# Nanobody variants against a glutaredoxin domain-containing protein

The target is a glutaredoxin domain-containing protein from Bacilli: MAKKIDVVVWSKQGCSYCEEVKAYLQGQGITYRTVDVTHNDAFRDILDTKYGVRYVPVVEIGSSEDGVYKAVTELGLEHIKTALAIHLPTQV

The starting nanobody, numbered sequentially rather than by an antibody scheme: QVQLQESGGGLVQPGGSLRLSCAASGYTSNDAYENWVRQAPGEGREWVSGIEVRLGAIYYADSVKGRFTIARDNVKNTLYLLMDSLKSDDTAVYYCARFEFFIGQGSTNSYWGQGTQVTVSS

Predicted structure:
Amino acid sequence: MAKKIDVVVWSKQGCSYCEEVKAYLQGQGITYRTVDVTHNDAFRDILDTKYGVRYVPVVEIGSSEDGVYKAVTELGLEHIKTALAIHLPTQV
Amino acid sequence: QVQLQESGGGLVQPGGSLRLSCAASGYTSNDAYENWVRQAPGEGREWVSGIEVRLGAIYYADSVKGRFTIARDNVKNTLYLLMDSLKSDDTAVYYCARFEFFIGQGSTNSYWGQGTQVTVSS
Repeated sequence: MAKKIDVVVWSKQGCSYCEEVKAYLQGQGITYRTVDVTHNDAFRDILDTKYGVRYVPVVEIGSSEDGVYKAVTELGLEHIKTALAIHLPTQV
Repeated sequence: QVQLQESGGGLVQPGGSLRLSCAASGYTSNDAYENWVRQAPGEGREWVSGIEVRLGAIYYADSVKGRFTIARDNVKNTLYLLMDSLKSDDTAVYYCARFEFFIGQGSTNSYWGQGTQVTVSS
């Protein structure tokens, strides 16, 4: 059975790369949740604790059914596309 | 609306222990991080520990790792911080904070308690 993709975008206001990621997800019909770090340094501390980075965007991709997530911390939309492909059905 | 109420602060000696509690009331969801954040006199806020409510994943700041334990009672909607091996530089007001996700674009909602004083002095 195909698992439902769960996507969390760590984002801030005024971040053009963050908006590019969100626009891509929207254009693909992928529902995502957002963690906004703009006025909350505690979120940056959590992100740093989880993945060793304090910058955004960071995209967590996984399945909400088993709670296993992988983070895309590399900058660039191509990394996000590659990570999403792992969760998409194989085309014949 | 979410309301948060801390309790359990007090005066302890170095090496002592305290347990902080944070009761959440109002409408709550699992799409949140629940956190302890502290503020020492004349300093900015310092994140101490957090728990991702849906998944139960637990995170600590390096300064408290191994000494503090965060836990959540999902039935009572209560967040705890068990503090062991307390040091004088742990002296601060400790806030319970709930940072919620949202679907799509927008700003994350933040809810804060009133704070509880922890004082570690010899």

Every structure and every effect on binding described here comes from computation, not from an experiment.

## Serine in place of Tyr59

Would the binder lose grip with serine in place of Tyr59? Yes, its predicted grip loosens sharply. This CDR2 tyrosine rests against Thr49 and Lys50 on a target helix. Serine is probably too short to cover them, though the variant cannot be placed reliably.

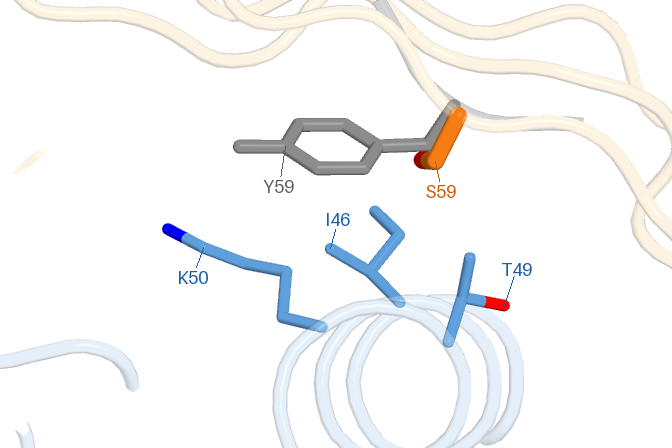
Serine (orange) in place of Tyr59 (gray), overlaid on the parent's pose beside target Ile46, Thr49 and Lys50 (blue). Dashes in these pictures mark polar contacts in a single prediction; a bond that most other predictions lack is treated as absent in the text.

## Tryptophan in place of Tyr59

Is tryptophan in place of Tyr59 worth pursuing? No, it is predicted to bind worse, although it costs less than serine. Its pose is uncertain, but a larger aromatic ring may preserve some of tyrosine's packing while fitting the helix less neatly.

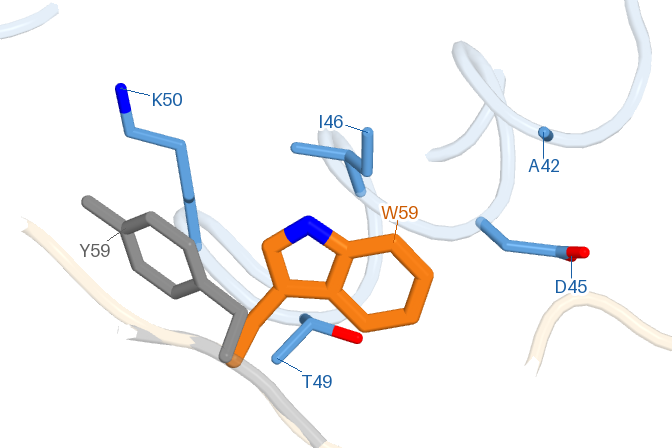
Tryptophan in place of Tyr59, overlaid on the parent's pose near target Ile46, Thr49 and Lys50.

## Phenylalanine in place of Tyr33

Does binding drop with phenylalanine in place of Tyr33? Yes, predicted binding drops steeply. This CDR1 tyrosine touches the target's Trp10, Phe43 and Ile46 and hydrogen-bonds to its Lys50. No dependable pose emerges, but the mutation removes only the hydroxyl, which suggests that the hydrogen bond matters.

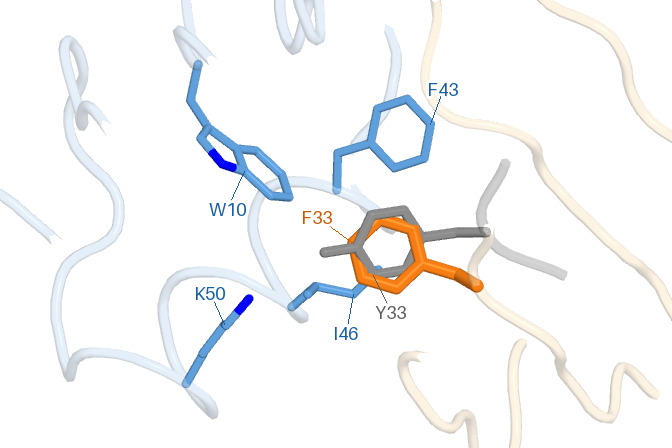
Phenylalanine in place of Tyr33, with target Trp10, Phe43, Ile46 and Lys50.

## Threonine in place of Tyr59

Would skipping threonine in place of Tyr59 mean missing a better binder? No, computed binding declines badly. The variant's contacts are unclear, but threonine, like serine, probably lacks the reach to lie across target Thr49 and Lys50.

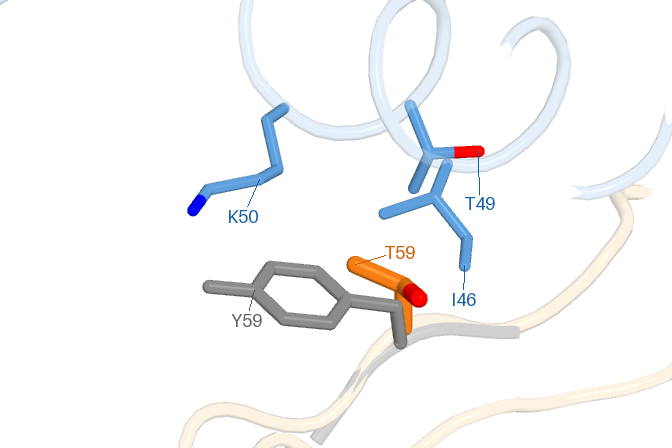
Threonine in place of Tyr59, overlaid on the parent's pose beside target Ile46, Thr49 and Lys50.

## Leucine in place of Phe101

Would leucine in place of Phe101 make the binder better? Probably, yes: predicted binding improves. In CDR3, phenylalanine lies against target Arg33 and Val35, and leucine keeps both while adding Val8. Its branched shape may suit this strand surface better than a flat ring. Elsewhere, binder Asp31 settles against target Arg33, and binder Arg54 gains a salt bridge to target Asp6. Leu101 joins the parent sequence, on which the next mutation is made.

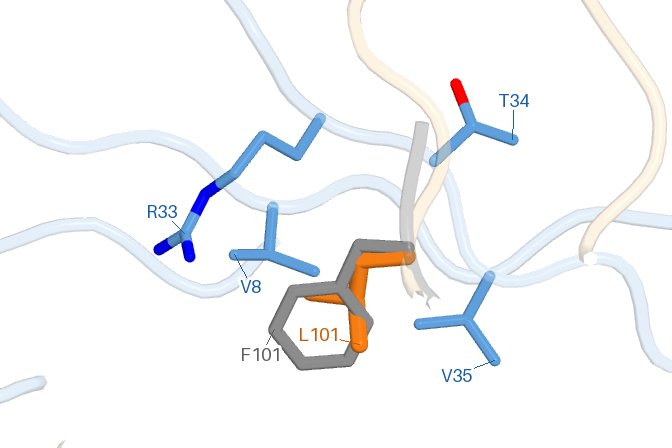
Leucine in place of Phe101, with target Val8, Arg33 and Val35.

## Phenylalanine in place of Gln105

Would phenylalanine in place of Gln105 loosen the binder's grip? Yes, the modelled grip is far weaker. This CDR3 glutamine hydrogen-bonds to target Tyr32, whereas phenylalanine leans on target Lys22 and Gln26. A greasy ring against those polar residues seems a poor trade for the bond.

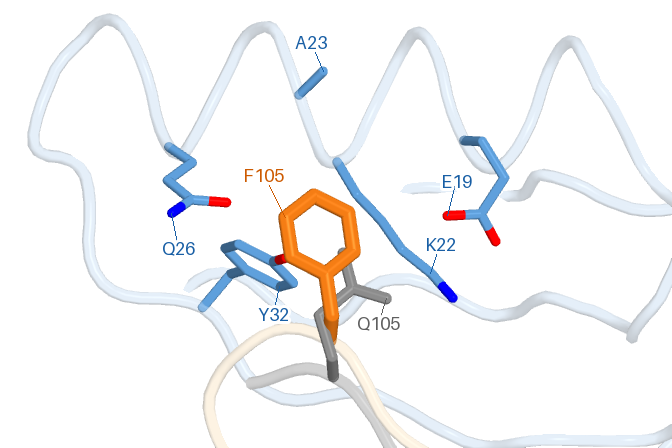
Phenylalanine in place of Gln105, with target Lys22, Gln26 and Tyr32.

## Tyrosine in place of Leu101

Is tyrosine in place of Leu101 worth following up? No, it is expected to bind far worse. Tyrosine still meets target Arg33 and Val35 but loses Val8. The flat ring and polar hydroxyl may both be awkward beside the target's valines.

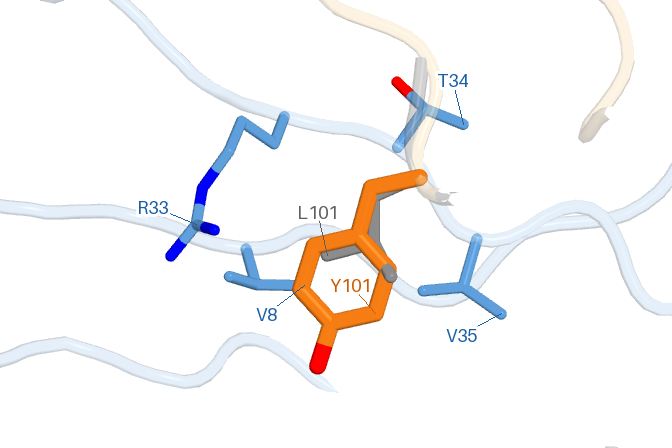
Tyrosine in place of Leu101, with target Val8, Arg33 and Val35.

## Arginine in place of Leu101

Consider arginine in place of Leu101: does binding fall? Yes, predicted binding falls a long way. The pose is too uncertain to show why, but the mutation puts a positive charge where leucine touches two target valines and the positively charged Arg33, a plausible mismatch.

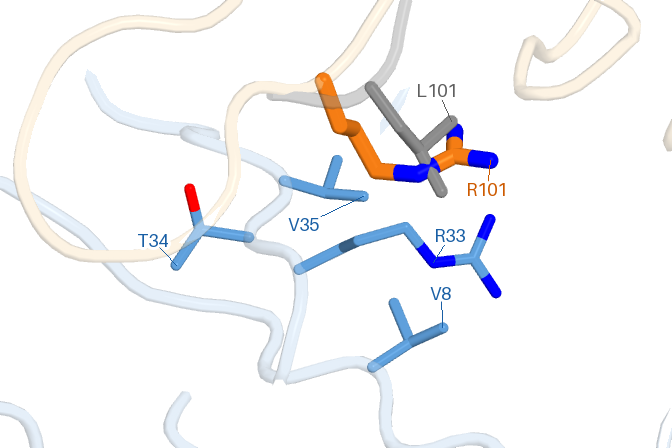
Arginine in place of Leu101, with target Val8, Arg33 and Val35.

## Threonine in place of Phe102

Would passing over threonine in place of Phe102 mean missing a better binder? Yes, it is predicted to bind better, and Thr102 enters the parent sequence. Both residues make the same backbone-to-backbone hydrogen bond from CDR3 to target Thr34, so the contacts do not explain the gain. Threonine's preference for extended conformations might steady this pairing with the target strand.

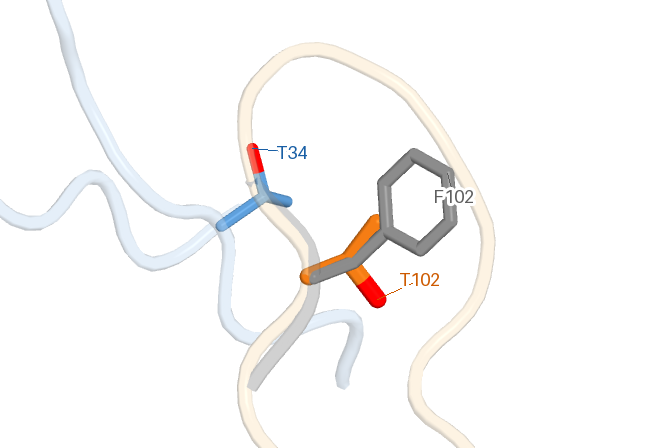
Threonine in place of Phe102, with target Thr34.

## Aspartate in place of Tyr59

Would aspartate in place of Tyr59 improve the binder? Probably not; the prediction is far worse. Aspartate touches target Lys50 but gives up Thr49. The binder also shifts, and its Tyr33 leaves target Trp10, Phe43 and Ile46. New contacts, including a salt bridge from binder Glu52 to target Arg33, apparently cannot compensate.

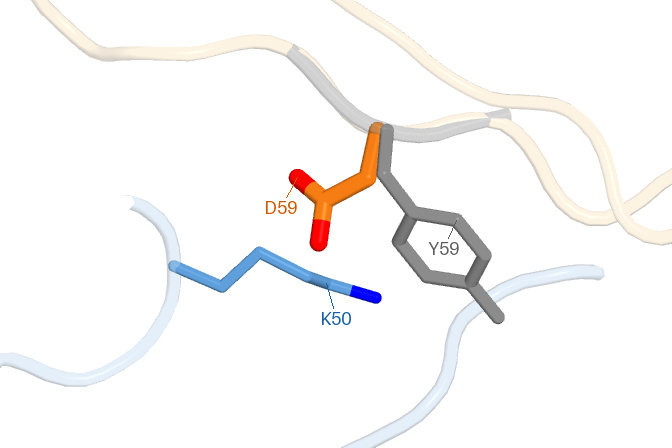
Aspartate in place of Tyr59 beside target Lys50, with the parent overlaid on the variant's pose.

## Arginine in place of Tyr33

With arginine in place of Tyr33, would the binder lose grip? Yes, its computed grip weakens greatly. Arginine forms a salt bridge with target Glu60 but loses tyrosine's hydrophobic contacts and sits near target Lys50, which probably repels it. Binder Glu52 also loses its salt bridge to that lysine.

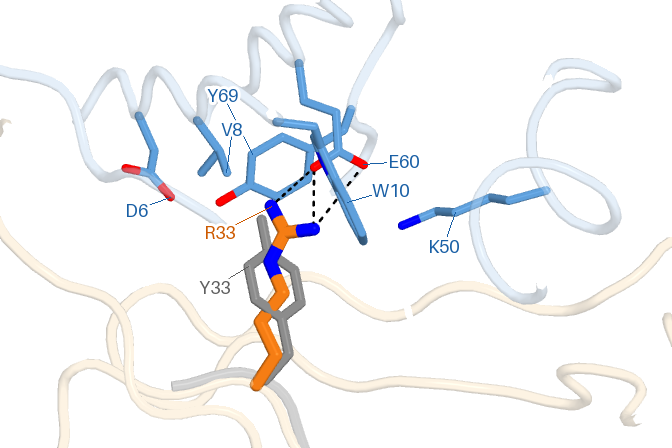
Arginine in place of Tyr33 near target Trp10, Lys50 and Glu60, with the parent overlaid on the variant's pose.

## Phenylalanine in place of Leu101

Is phenylalanine in place of Leu101 worth revisiting? No, it is predicted to bind worse. Restoring the ring removes the contact with target Val8, along with the salt bridge between binder Arg54 and target Asp6. Leucine's advantage therefore holds with threonine next door.

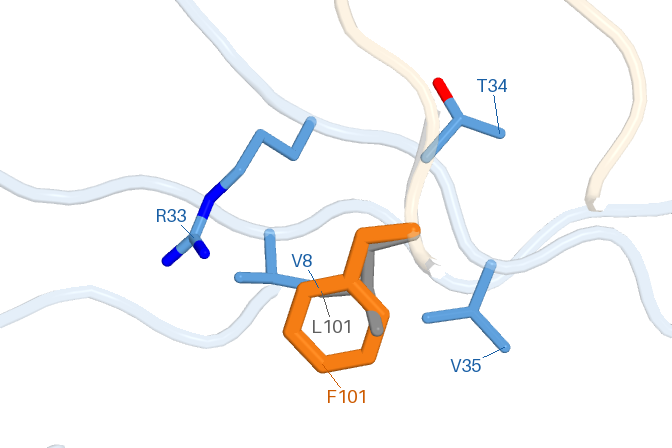
Phenylalanine in place of Leu101, with target Val8, Arg33 and Val35.

## Tyrosine in place of Ser110

Does binding drop with tyrosine in place of Ser110? No, predicted binding climbs, and the parent sequence takes on Tyr110. This CDR3 serine only grazes target Asn40. Tyrosine lies against Asn40 and Phe43 and hydrogen-bonds to the target backbone at Asp36.

The surrounding contacts rearrange too. Binder Asn35, Val37 and Trp47 now meet target Phe43, while binder Tyr33 lets go of it and binder Phe99 leaves target Asn40 and Ala42. The gain may come from both the new bond and a snugger enclosure of Phe43.

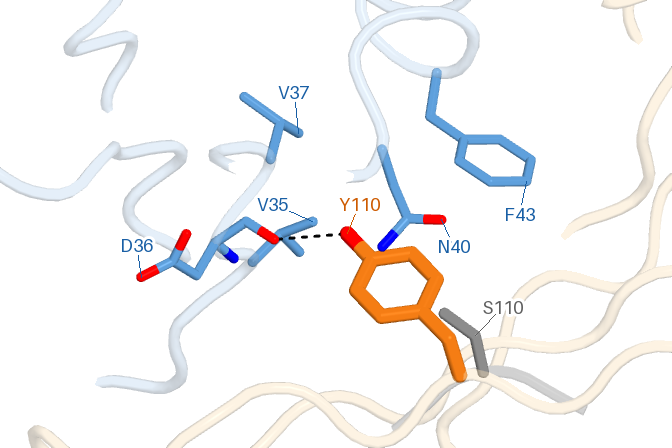
Tyrosine in place of Ser110, with target Asp36, Asn40 and Phe43.

## Aspartate in place of Tyr33

Would leaving out aspartate in place of Tyr33 mean missing a better binder? No, modelled binding declines severely, and the variant has no trustworthy pose. A negative charge might suit target Lys50, but aspartate is probably too short and polar to replace a ring against target Trp10 and Ile46.

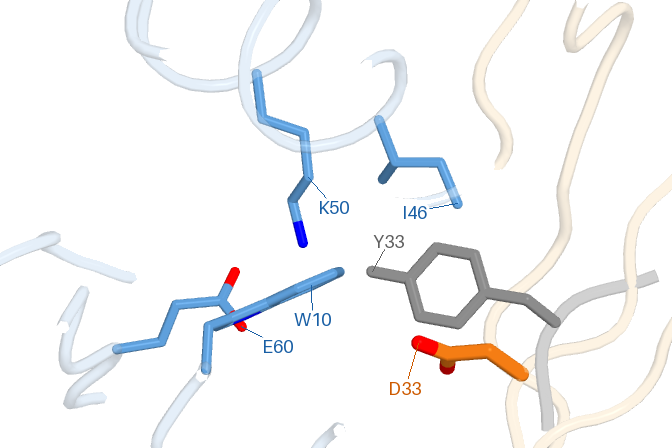
Aspartate in place of Tyr33, with target Trp10, Ile46, Lys50 and Glu60.

## Valine in place of Tyr110

Would valine in place of Tyr110 make the binder better? Probably not; predicted binding is worse. Valine merely brushes target Asn40 and has no hydroxyl to bond with Asp36. Target Phe43 loses its contacts with this position and with binder Asn35, Val37 and Trp47, suggesting that tyrosine supports the whole cluster.

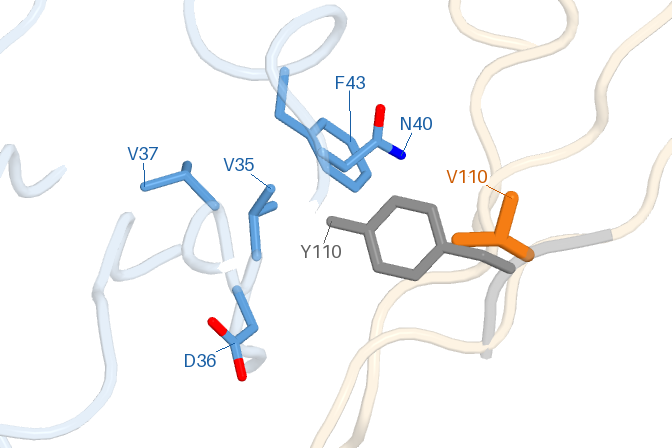
Valine in place of Tyr110, with target Asp36, Asn40 and Phe43.

## Aspartate in place of Tyr59, alongside Tyr110

Now that the parent sequence carries Tyr110, would aspartate in place of Tyr59 loosen its grip? Yes, the predicted loss is again large, this time with no clear binding geometry. The added contacts around target Phe43 do not appear to make the ring on target Thr49 and Lys50 dispensable.

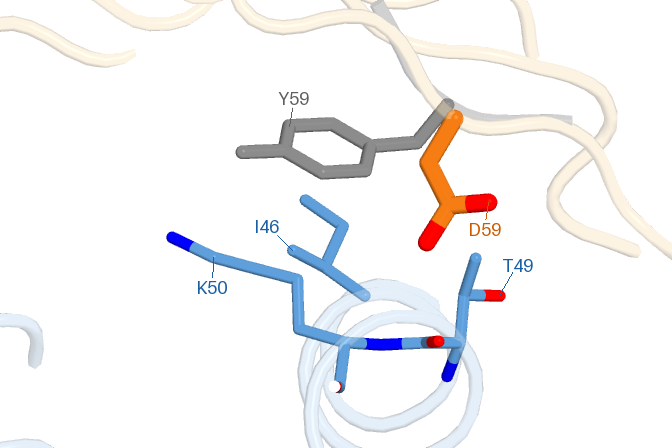
Aspartate in place of Tyr59, overlaid on the parent's pose beside target Ile46, Thr49 and Lys50.

## Methionine in place of Phe99

Is methionine in place of Phe99 worth pursuing? Not for binding, which is predicted to stay about the same. This CDR3 phenylalanine touches target Trp10, Val35, Phe43 and Ile46, and methionine keeps all but Ile46. A flexible hydrophobic chain seems an adequate substitute, but the parent sequence retains Phe99.

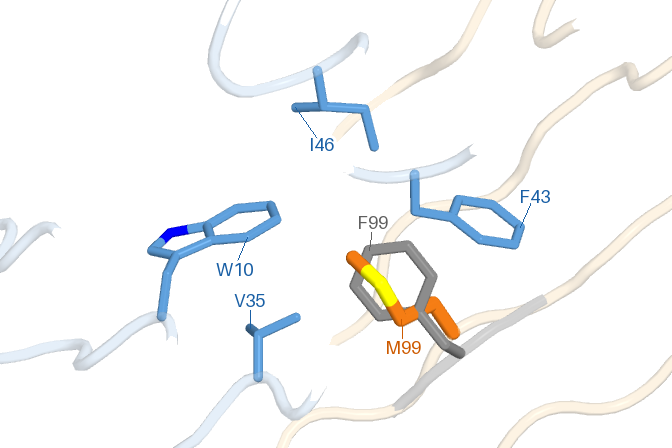
Methionine in place of Phe99, with target Trp10, Val35, Phe43 and Ile46.

## Methionine in place of Gly104

Consider methionine in place of Gly104: does binding drop? No, computed binding holds roughly steady. The backbone hydrogen bonds from this CDR3 position to target Tyr32 and Thr34 survive. Methionine adds contacts with target Gln26, Thr31 and Tyr32 without evident benefit, so Gly104 stays.

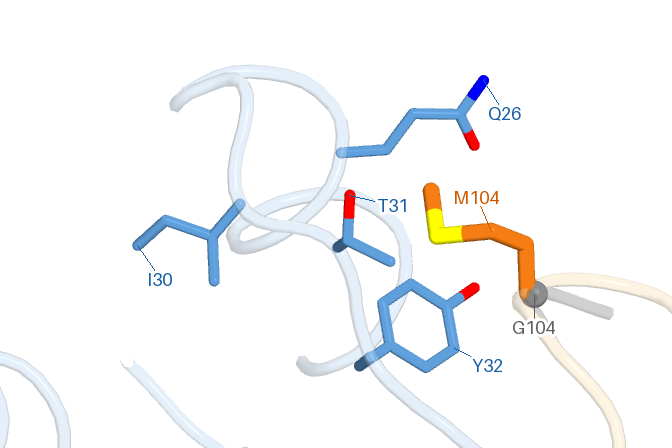
Methionine in place of Gly104, with target Gln26, Thr31 and Tyr32.

## What this target wants from a binder

The best design carries leucine in place of Phe101, threonine in place of Phe102 and tyrosine in place of Ser110: QVQLQESGGGLVQPGGSLRLSCAASGYTSNDAYENWVRQAPGEGREWVSGIEVRLGAIYYADSVKGRFTIARDNVKNTLYLLMDSLKSDDTAVYYCARFELTIGQGSTNYYWGQGTQVTVSS

It is predicted to bind far better than the starting nanobody, with moderate confidence in the modelled interface.

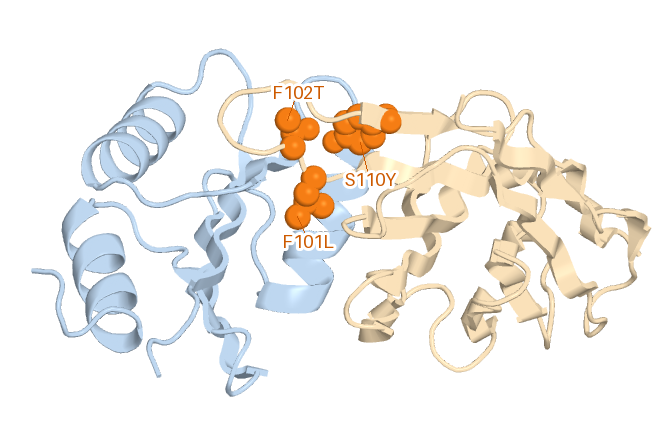
The final complex, with the target pale blue, the binder pale orange and the mutated side chains as orange spheres.

Along the target's strands, the predictions favor backbone hydrogen bonds from binder positions 102 and 104, with threonine preferred to phenylalanine at 102 and either glycine or methionine at 104. They favor leucine at 101, against target Val8, Arg33 and Val35, over aromatic rings or arginine. At 105, glutamine's hydrogen bond appears more useful than phenylalanine's bulk.

Around target Phe43, they favor a largely hydrophobic enclosure that includes the binder's framework residues Val37, Trp47 and Trp112. Position 99 accepts phenylalanine or methionine. At 110, tyrosine, which both packs and reaches the target backbone, outperforms the smaller serine and valine.

Beside target Lys50, which forms a salt bridge with binder Glu52, the predictions favor keeping binder Tyr33 and Tyr59. Every replacement tried at either position fares worse. The changes most worth avoiding there are removing the hydroxyl or adding a charge at 33, and putting a small or acidic side chain at 59.